The target is a histidine kinase from Saccharophagus degradans, possibly just one domain of it.

Target sequence: MAIKGVIICKNEDSHLAAADIGWGEGIVVELSDSSDVKIGDTLSGLSRGYMVTPCYNETSQSVLTVTVLSGGLPMDAACEIVSNEFERIAS

Starting nanobody, numbered sequentially along the chain: QVQLQESGGGLVQAGGSLRLSCAASRSGLIHYFTNWYRQPPGMQRELVATILYRGSTFYADSVKGRFTISRDRARNTVYLQMNSLKPEDTGVYYCNALIRIRGRTRPRLYWGQGTQVTVSS

In silico complex, binder last:
């Protein structure tokens, strides 16, 4: 069944974001280059499966493609993955 | 050409221990996270444990207190120490990891091929 999630954090350099899918659970996704997803946006059509899937941004009323990269994680773990500052050192 | 290879599975009696390894095939990798999953016979794959880049760890309730995930950065290897094993821990164990190759901008998800764990009563 498709899942809704609210984008809680994102990283412009890695194109990663974490979506809160309820009950303290989050998933990590990669957003497409052309997407204009903002923190607070609600996406529908997500899953806990590792897949490339079309999704709908209900906030902006637009379609995007995401790659789901994680199963369900605690929401703070998902945000730690997205927000990790090692990206600046490794470049 | 990043590859993950699991090892350390086998047959063990209930109450025993095993240590699984998930070895990455090269250096120069930034591991955002590594997960261990298991697939019991006839069941869906389930998350067992997670280790993040900075060392935070998370466990499924069914294994908490018995399993420990850890990492040896020098060997590019993540371990799953499994203690007090039960027959219900039987299954194929897989690792996956979200890895960025140094010099690249985007991480990618990689899976291992799996290692069989069988716990007899």

All structures and binding effects described here were computed, and none was measured.

## Variant 1: Y32F

In the starting design, the first running best or reference, CDR1 residue Y32 lay against the target's L16, I81, F86 and E87 and hydrogen-bonded to E87. Y32F was predicted to bind more weakly. Phenylalanine kept only L16 and F86, suggesting that the hydroxyl helped seat the ring.

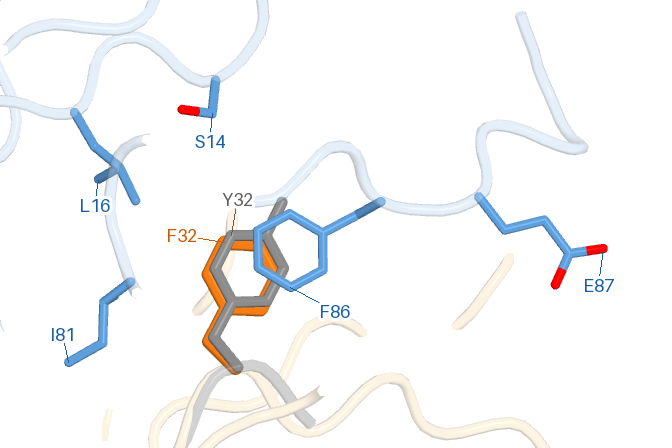
Y32F near target L16, I81, F86 and E87, with the old side chain gray, the new one orange and target residues blue. These views use one predicted model apiece and draw its polar contacts as dashes; the text follows the consensus of the predictions, so the two can differ.

## Variant 2: Y53F and L98F

Y53F changed a CDR2 residue resting on target F86, and L98F a CDR3 residue touching target L69. Together they were predicted to be severely damaging. No reliable binding mode emerged, and neither mutation could be blamed individually.

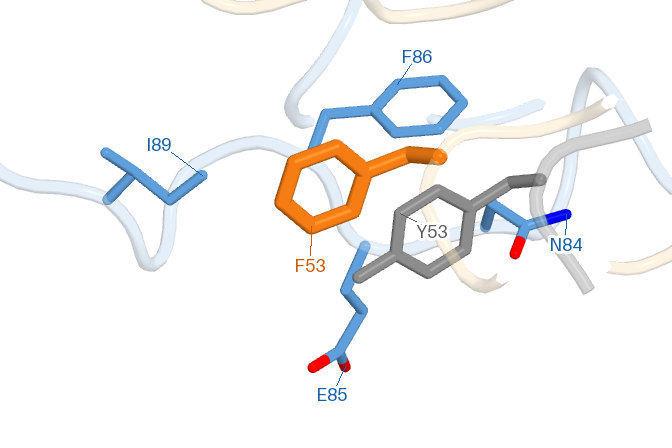
Y53F near target N84, E85, F86 and I89.

## Variant 3: Y32F and L109F

Y32F was next paired with L109F, at a CDR3 leucine contacting target Y50 and L69. The pair greatly underperformed in silico, and the nanobody could not be placed with confidence. Since Y32F alone had retained a pose, the bulkier residue at 109 probably contributed.

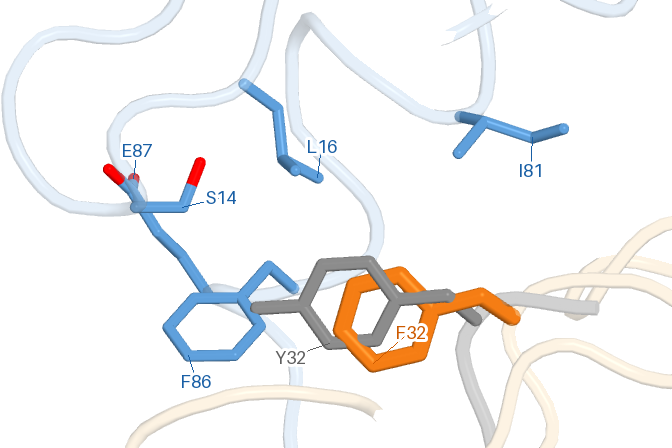
Y32F near target L16, I81, F86 and E87.

## Variant 4: F33Y and L109Q

F33Y added a hydroxyl to a CDR1 ring touching target I81, while L109Q replaced the leucine beside target Y50 and L69. Predicted binding was much weaker, with no dependable pose. Both mutations brought polar groups to largely hydrophobic contacts, so either could have been responsible.

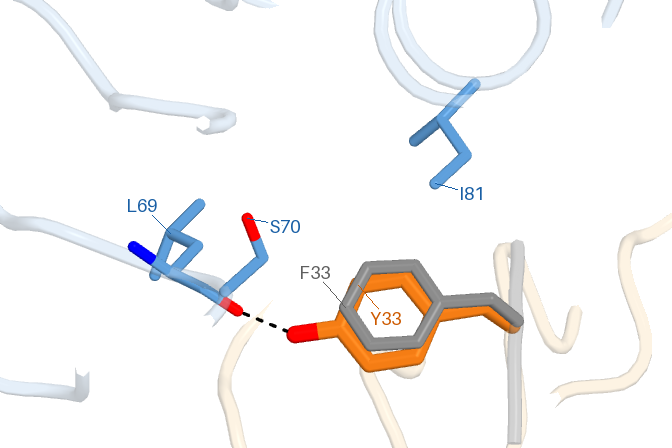
F33Y near target L69, S70 and I81.

## Variant 5: I30E

I30, in CDR1, leaned against the target's F86. I30E was predicted to destabilize the complex greatly and left its geometry uncertain. A carboxylate is a poor partner for a phenyl ring, and nearby target E87 may also have repelled it.

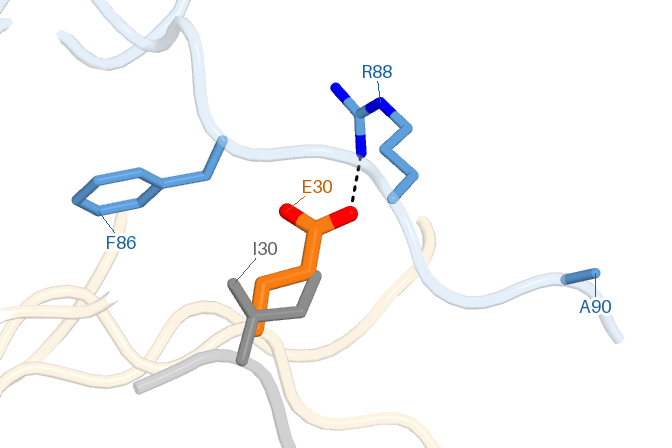
I30E near target F86, R88 and A90.

## Variant 6: Y53R

Y53R exchanged the CDR2 ring on target F86 for a flexible, charged side chain. The variant was predicted to bind far more weakly and found no convincing pose. Even on this acidic target, positive charge apparently could not substitute for aromatic packing.

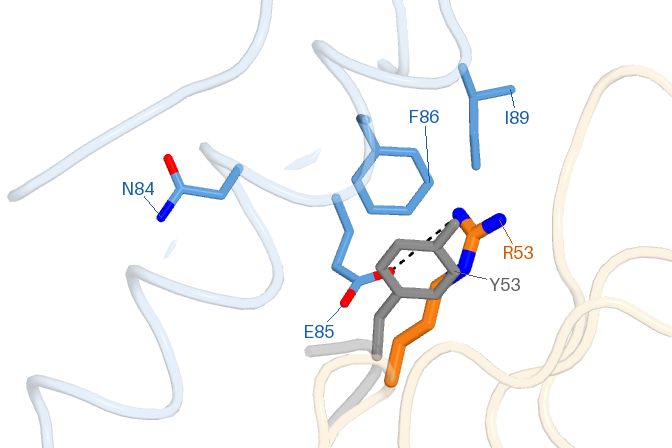
Y53R near target N84, E85, F86 and I89.

## Variant 7: Y32A

Y32A removed the ring that reached target L16, I81, F86 and E87. This underperformed in silico. Alanine retained only F86, and although binder F33 gained target S70 and binder R102 formed a salt bridge with target E87, these evidently did not replace the tyrosine.

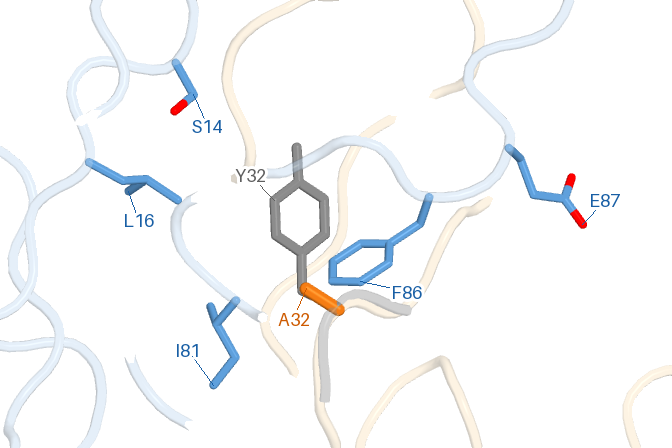
Y32A near target L16, I81, F86 and E87.

## Variant 8: S56R and R106S

S56R replaced a CDR2 serine hydrogen-bonded to target E80. R106S removed a CDR3 arginine that touched target H15 and paired with E30 and D33. The combination was predicted to bind more tightly and became the reference.

R56 formed salt bridges with the target's helical D76 and E80, while S106 hydrogen-bonded to the backbone of target S14. The new charge pairing plausibly outweighed the old, though the mutations were not separated.

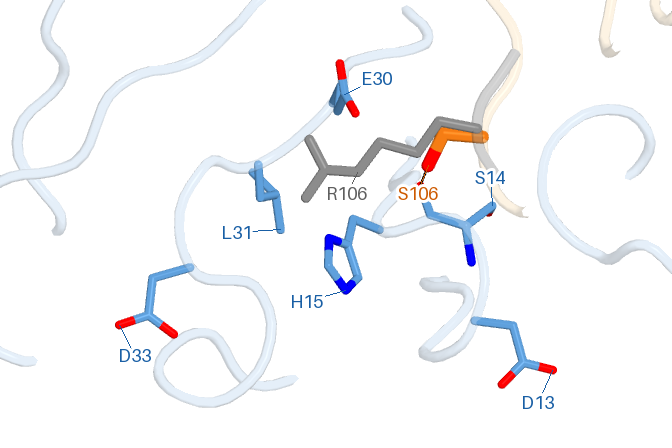
R106S near target S14, H15, E30 and D33.

## Variant 9: Y32F

Y32F was retried in the new reference, where the tyrosine contacted target L16, I81 and F86. Here it was predicted to be strongly damaging. The ring lost I81, and binder S106 and P107 released target S14 and L16. This reference showed no Y32 hydrogen bond to target E87, so that bond alone cannot explain the preference for tyrosine.

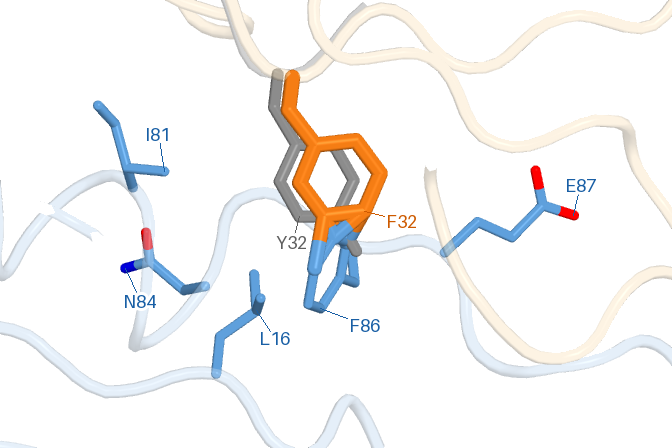
Y32F near target L16, I81, N84, F86 and E87.

## Variant 10: N96H and R100K

In CDR3, N96H enlarged a residue that only grazed target Y50, and R100K altered one salt-bridged to target E87. The variant fell far below the reference in silico. H96 settled against Y50, K100 kept the bridge, and binder S106 switched its hydrogen bond from target S14 to E30. These contacts do not explain so large a drop.

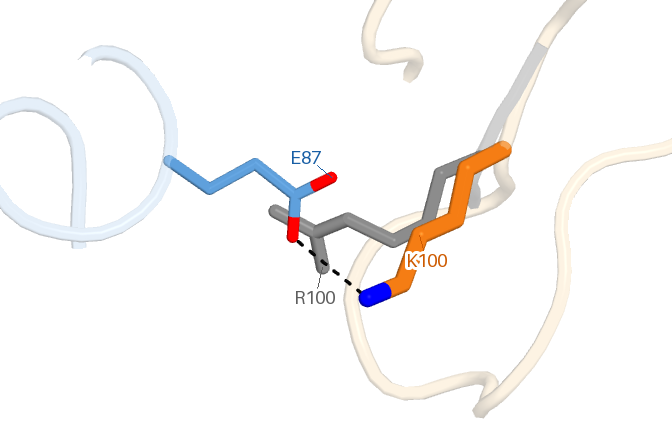
R100K near target E87.

## Variant 11: Y53N and P107G

Y53N took the ring away from target F86, and P107G removed a CDR3 proline lying against target L16. The complex was predicted to be greatly destabilized, with no trustworthy arrangement. Lost hydrophobic surface at either site, or a floppier CDR3, could account for this.

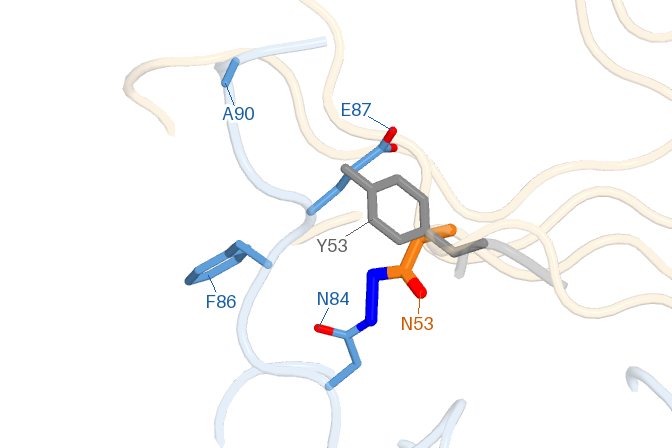
Y53N near target N84, F86, E87 and A90.

## Variant 12: T105I

T105, in CDR3, made only glancing contact with the target's D13 and S14. T105I was predicted to be advantageous and was carried forward. Isoleucine stayed just as peripheral, but binder Y32 regained its hydrogen bond to target E87, and binder R108 paired with target E30. The benefit was probably indirect, perhaps through loop conformation.

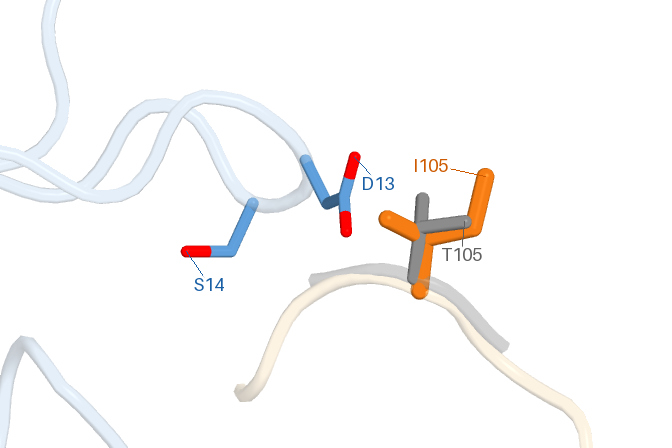
T105I near target D13 and S14.

## Variant 13: Y32N and F58Y

Y32N shortened a residue now contacting target I81, N84, F86 and E87, with hydrogen bonds to N84 and E87. F58Y modified the CDR2 ring against target P74 and A77. Much weaker binding was predicted, and the pose shifted.

N32 hydrogen-bonded to the I81 backbone but lost E87, Y58 traded A77 for target L73, and framework Y37 lost its hydrogen bond to target Y50. Either mutation might have driven the movement.

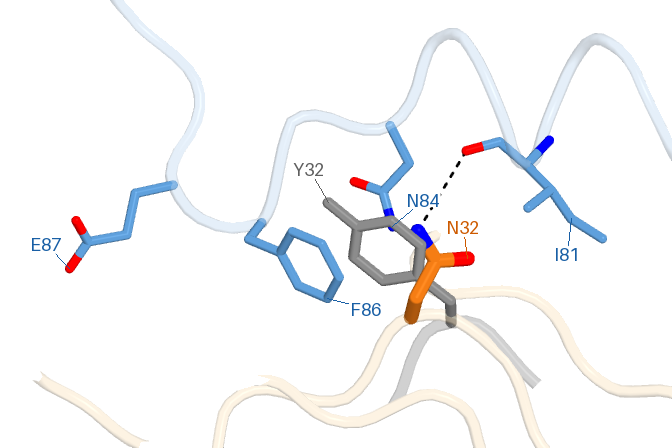
Y32N near target I81, N84, F86 and E87.

## Variant 14: Y32Q and I105P

Y32Q replaced the same tyrosine, and I105P the isoleucine skimming target D13 and S14. In silico, the pair underperformed by a wide margin. Q32 merely brushed target F86 and E87, while binder S106 and P107 lost target S14 and L16. Glutamine seemed unable to stand in for the ring, and proline may have distorted CDR3.

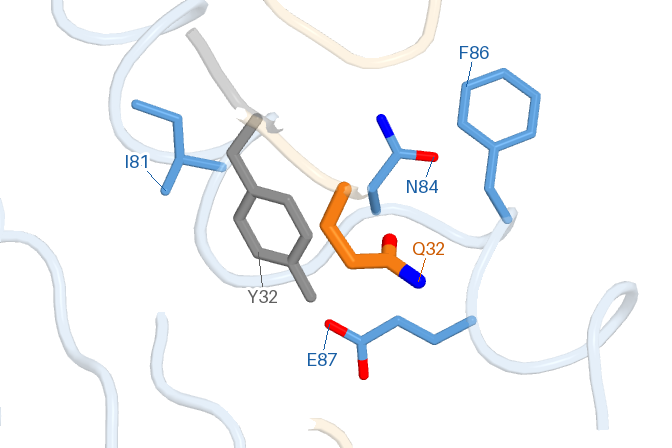
Y32Q near target I81, N84, F86 and E87.

## Variant 15: Y32D and F33L

Y32D put an acid where tyrosine had bonded to target N84 and E87, and F33L shrank the neighbor touching target S70 and I81. This was predicted to be highly damaging. D32 kept only the N84 hydrogen bond, and L33 only I81. Reduced packing and repulsion from E87 are both plausible causes.

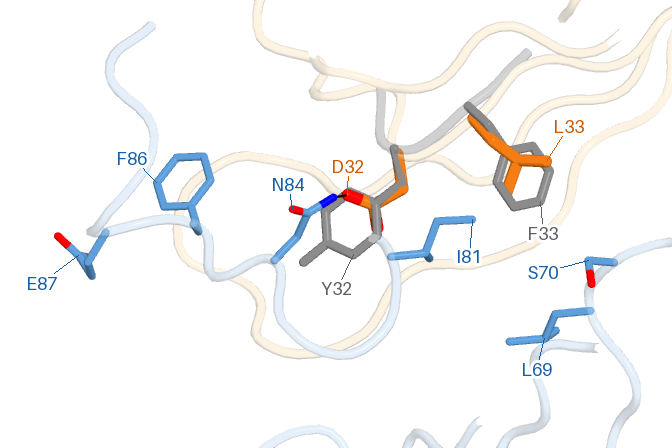
Y32D and F33L near target S70, I81, N84, F86 and E87.

## Variant 16: F33M and S106R

F33M made the side chain against target S70 and I81 flexible, while S106R restored arginine where serine had bonded to the target's S14 backbone. The mutations were predicted to stabilize the complex, and both entered the reference.

M33 kept those contacts and also reached target L73. R106 lay along target S14 and H15, hydrogen-bonded to H15 and recovered the salt bridges with E30 and D33, now with binder R56 also present. Either change, or both, could have helped.

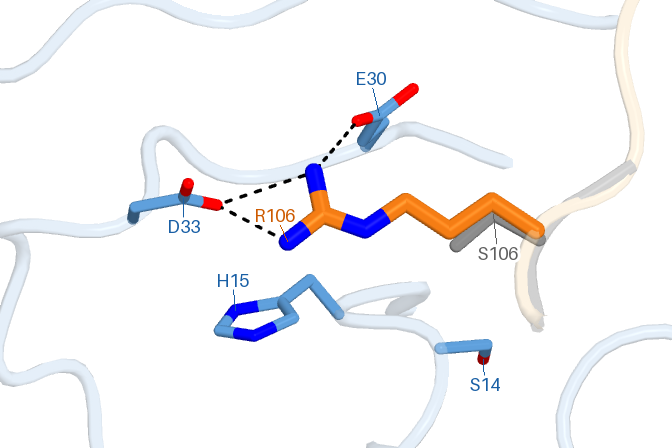
S106R near target S14, H15, E30 and D33.

## Variant 17: L52Y

L52, in CDR2, sat against the target helix at A77 and I81. L52Y was predicted to bind far more weakly. Tyrosine added a hydrogen bond to target E80, but binder M33 lost target L73, Y37 its bond to target Y50, and R54 its contact with target F86. The larger ring probably disturbed the surrounding fit.

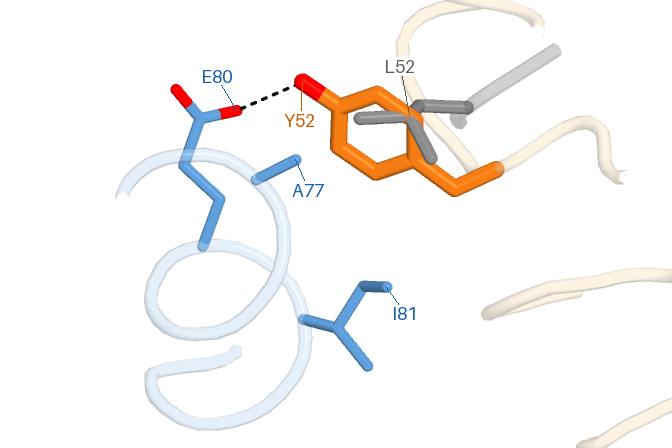
L52Y near target A77, E80 and I81.

## Variant 18: L109F

L109F, now alone, enlarged the leucine resting against target Y50. It underperformed heavily in silico. Phenylalanine also reached target L69, yet binder Y32 lost target I81 and E87. Extra bulk here may have unseated CDR1.

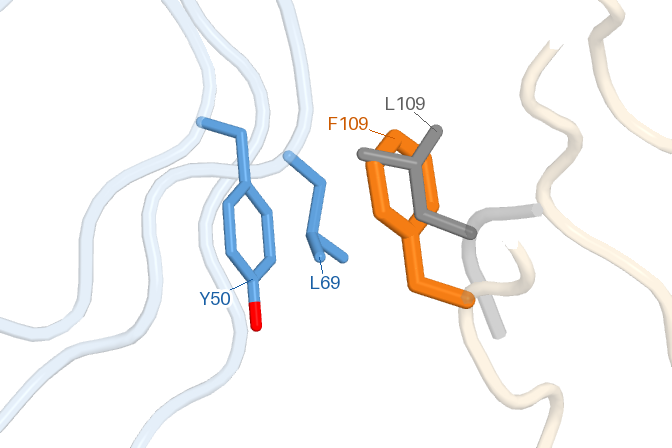
L109F near target Y50 and L69.

## Variant 19: R106P

R106P replaced the arginine engaging target S14, H15, E30 and D33. The mutation was predicted to weaken binding. Proline touched only E30 and could form neither the salt bridges nor the hydrogen bond, which likely explains the loss.

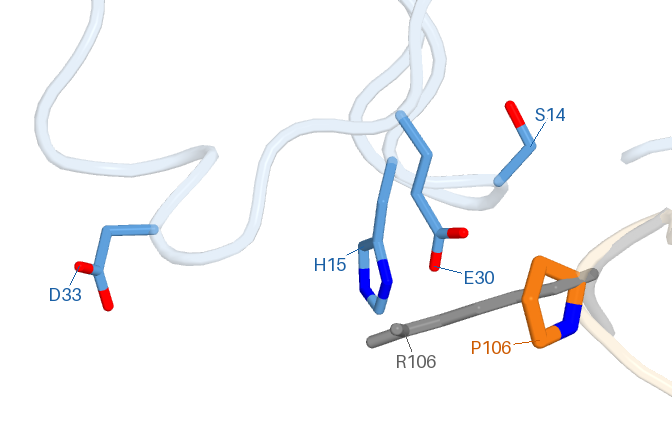
R106P near target S14, H15, E30 and D33.

## The final design and what the target wants

The best design was variant 16, carrying F33M, S56R and T105I, with R106 back as it began. It was predicted to bind far more tightly than the start, with a confidently modelled interface.

Final sequence: QVQLQESGGGLVQAGGSLRLSCAASRSGLIHYMTNWYRQPPGMQRELVATILYRGRTFYADSVKGRFTISRDRARNTVYLQMNSLKPEDTGVYYCNALIRIRGRIRPRLYWGQGTQVTVSS

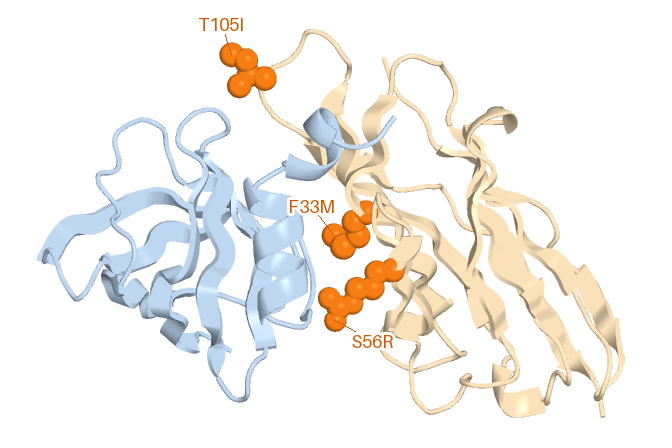
The final complex, with the target pale blue, the binder pale orange and side chains differing from the start as orange spheres.

The predictions favor close hydrophobic packing around the target's I81 and F86. Binder position 32 wants tyrosine, whose ring covers these residues while it hydrogen-bonds to target N84 and E87; every variant replacing it fared worse. They also favor tyrosine at binder 53, a nonpolar residue at 30, and leucine rather than an aromatic at 52 and 109. Methionine at 33 and isoleucine at 105 suited the best design, though only the latter was tested alone.

Around this core, the predictions favor arginines facing the target's acids: binder R56 by D76, R100 by E87, and R106 by E30 and D33, although R106 could be given up without losing the pose. Framework Y37 and W111 complete the interface at target Y50. They disfavor charged side chains in place of those packing against target F86, and larger rings that gain a local contact while loosening the rest of the interface.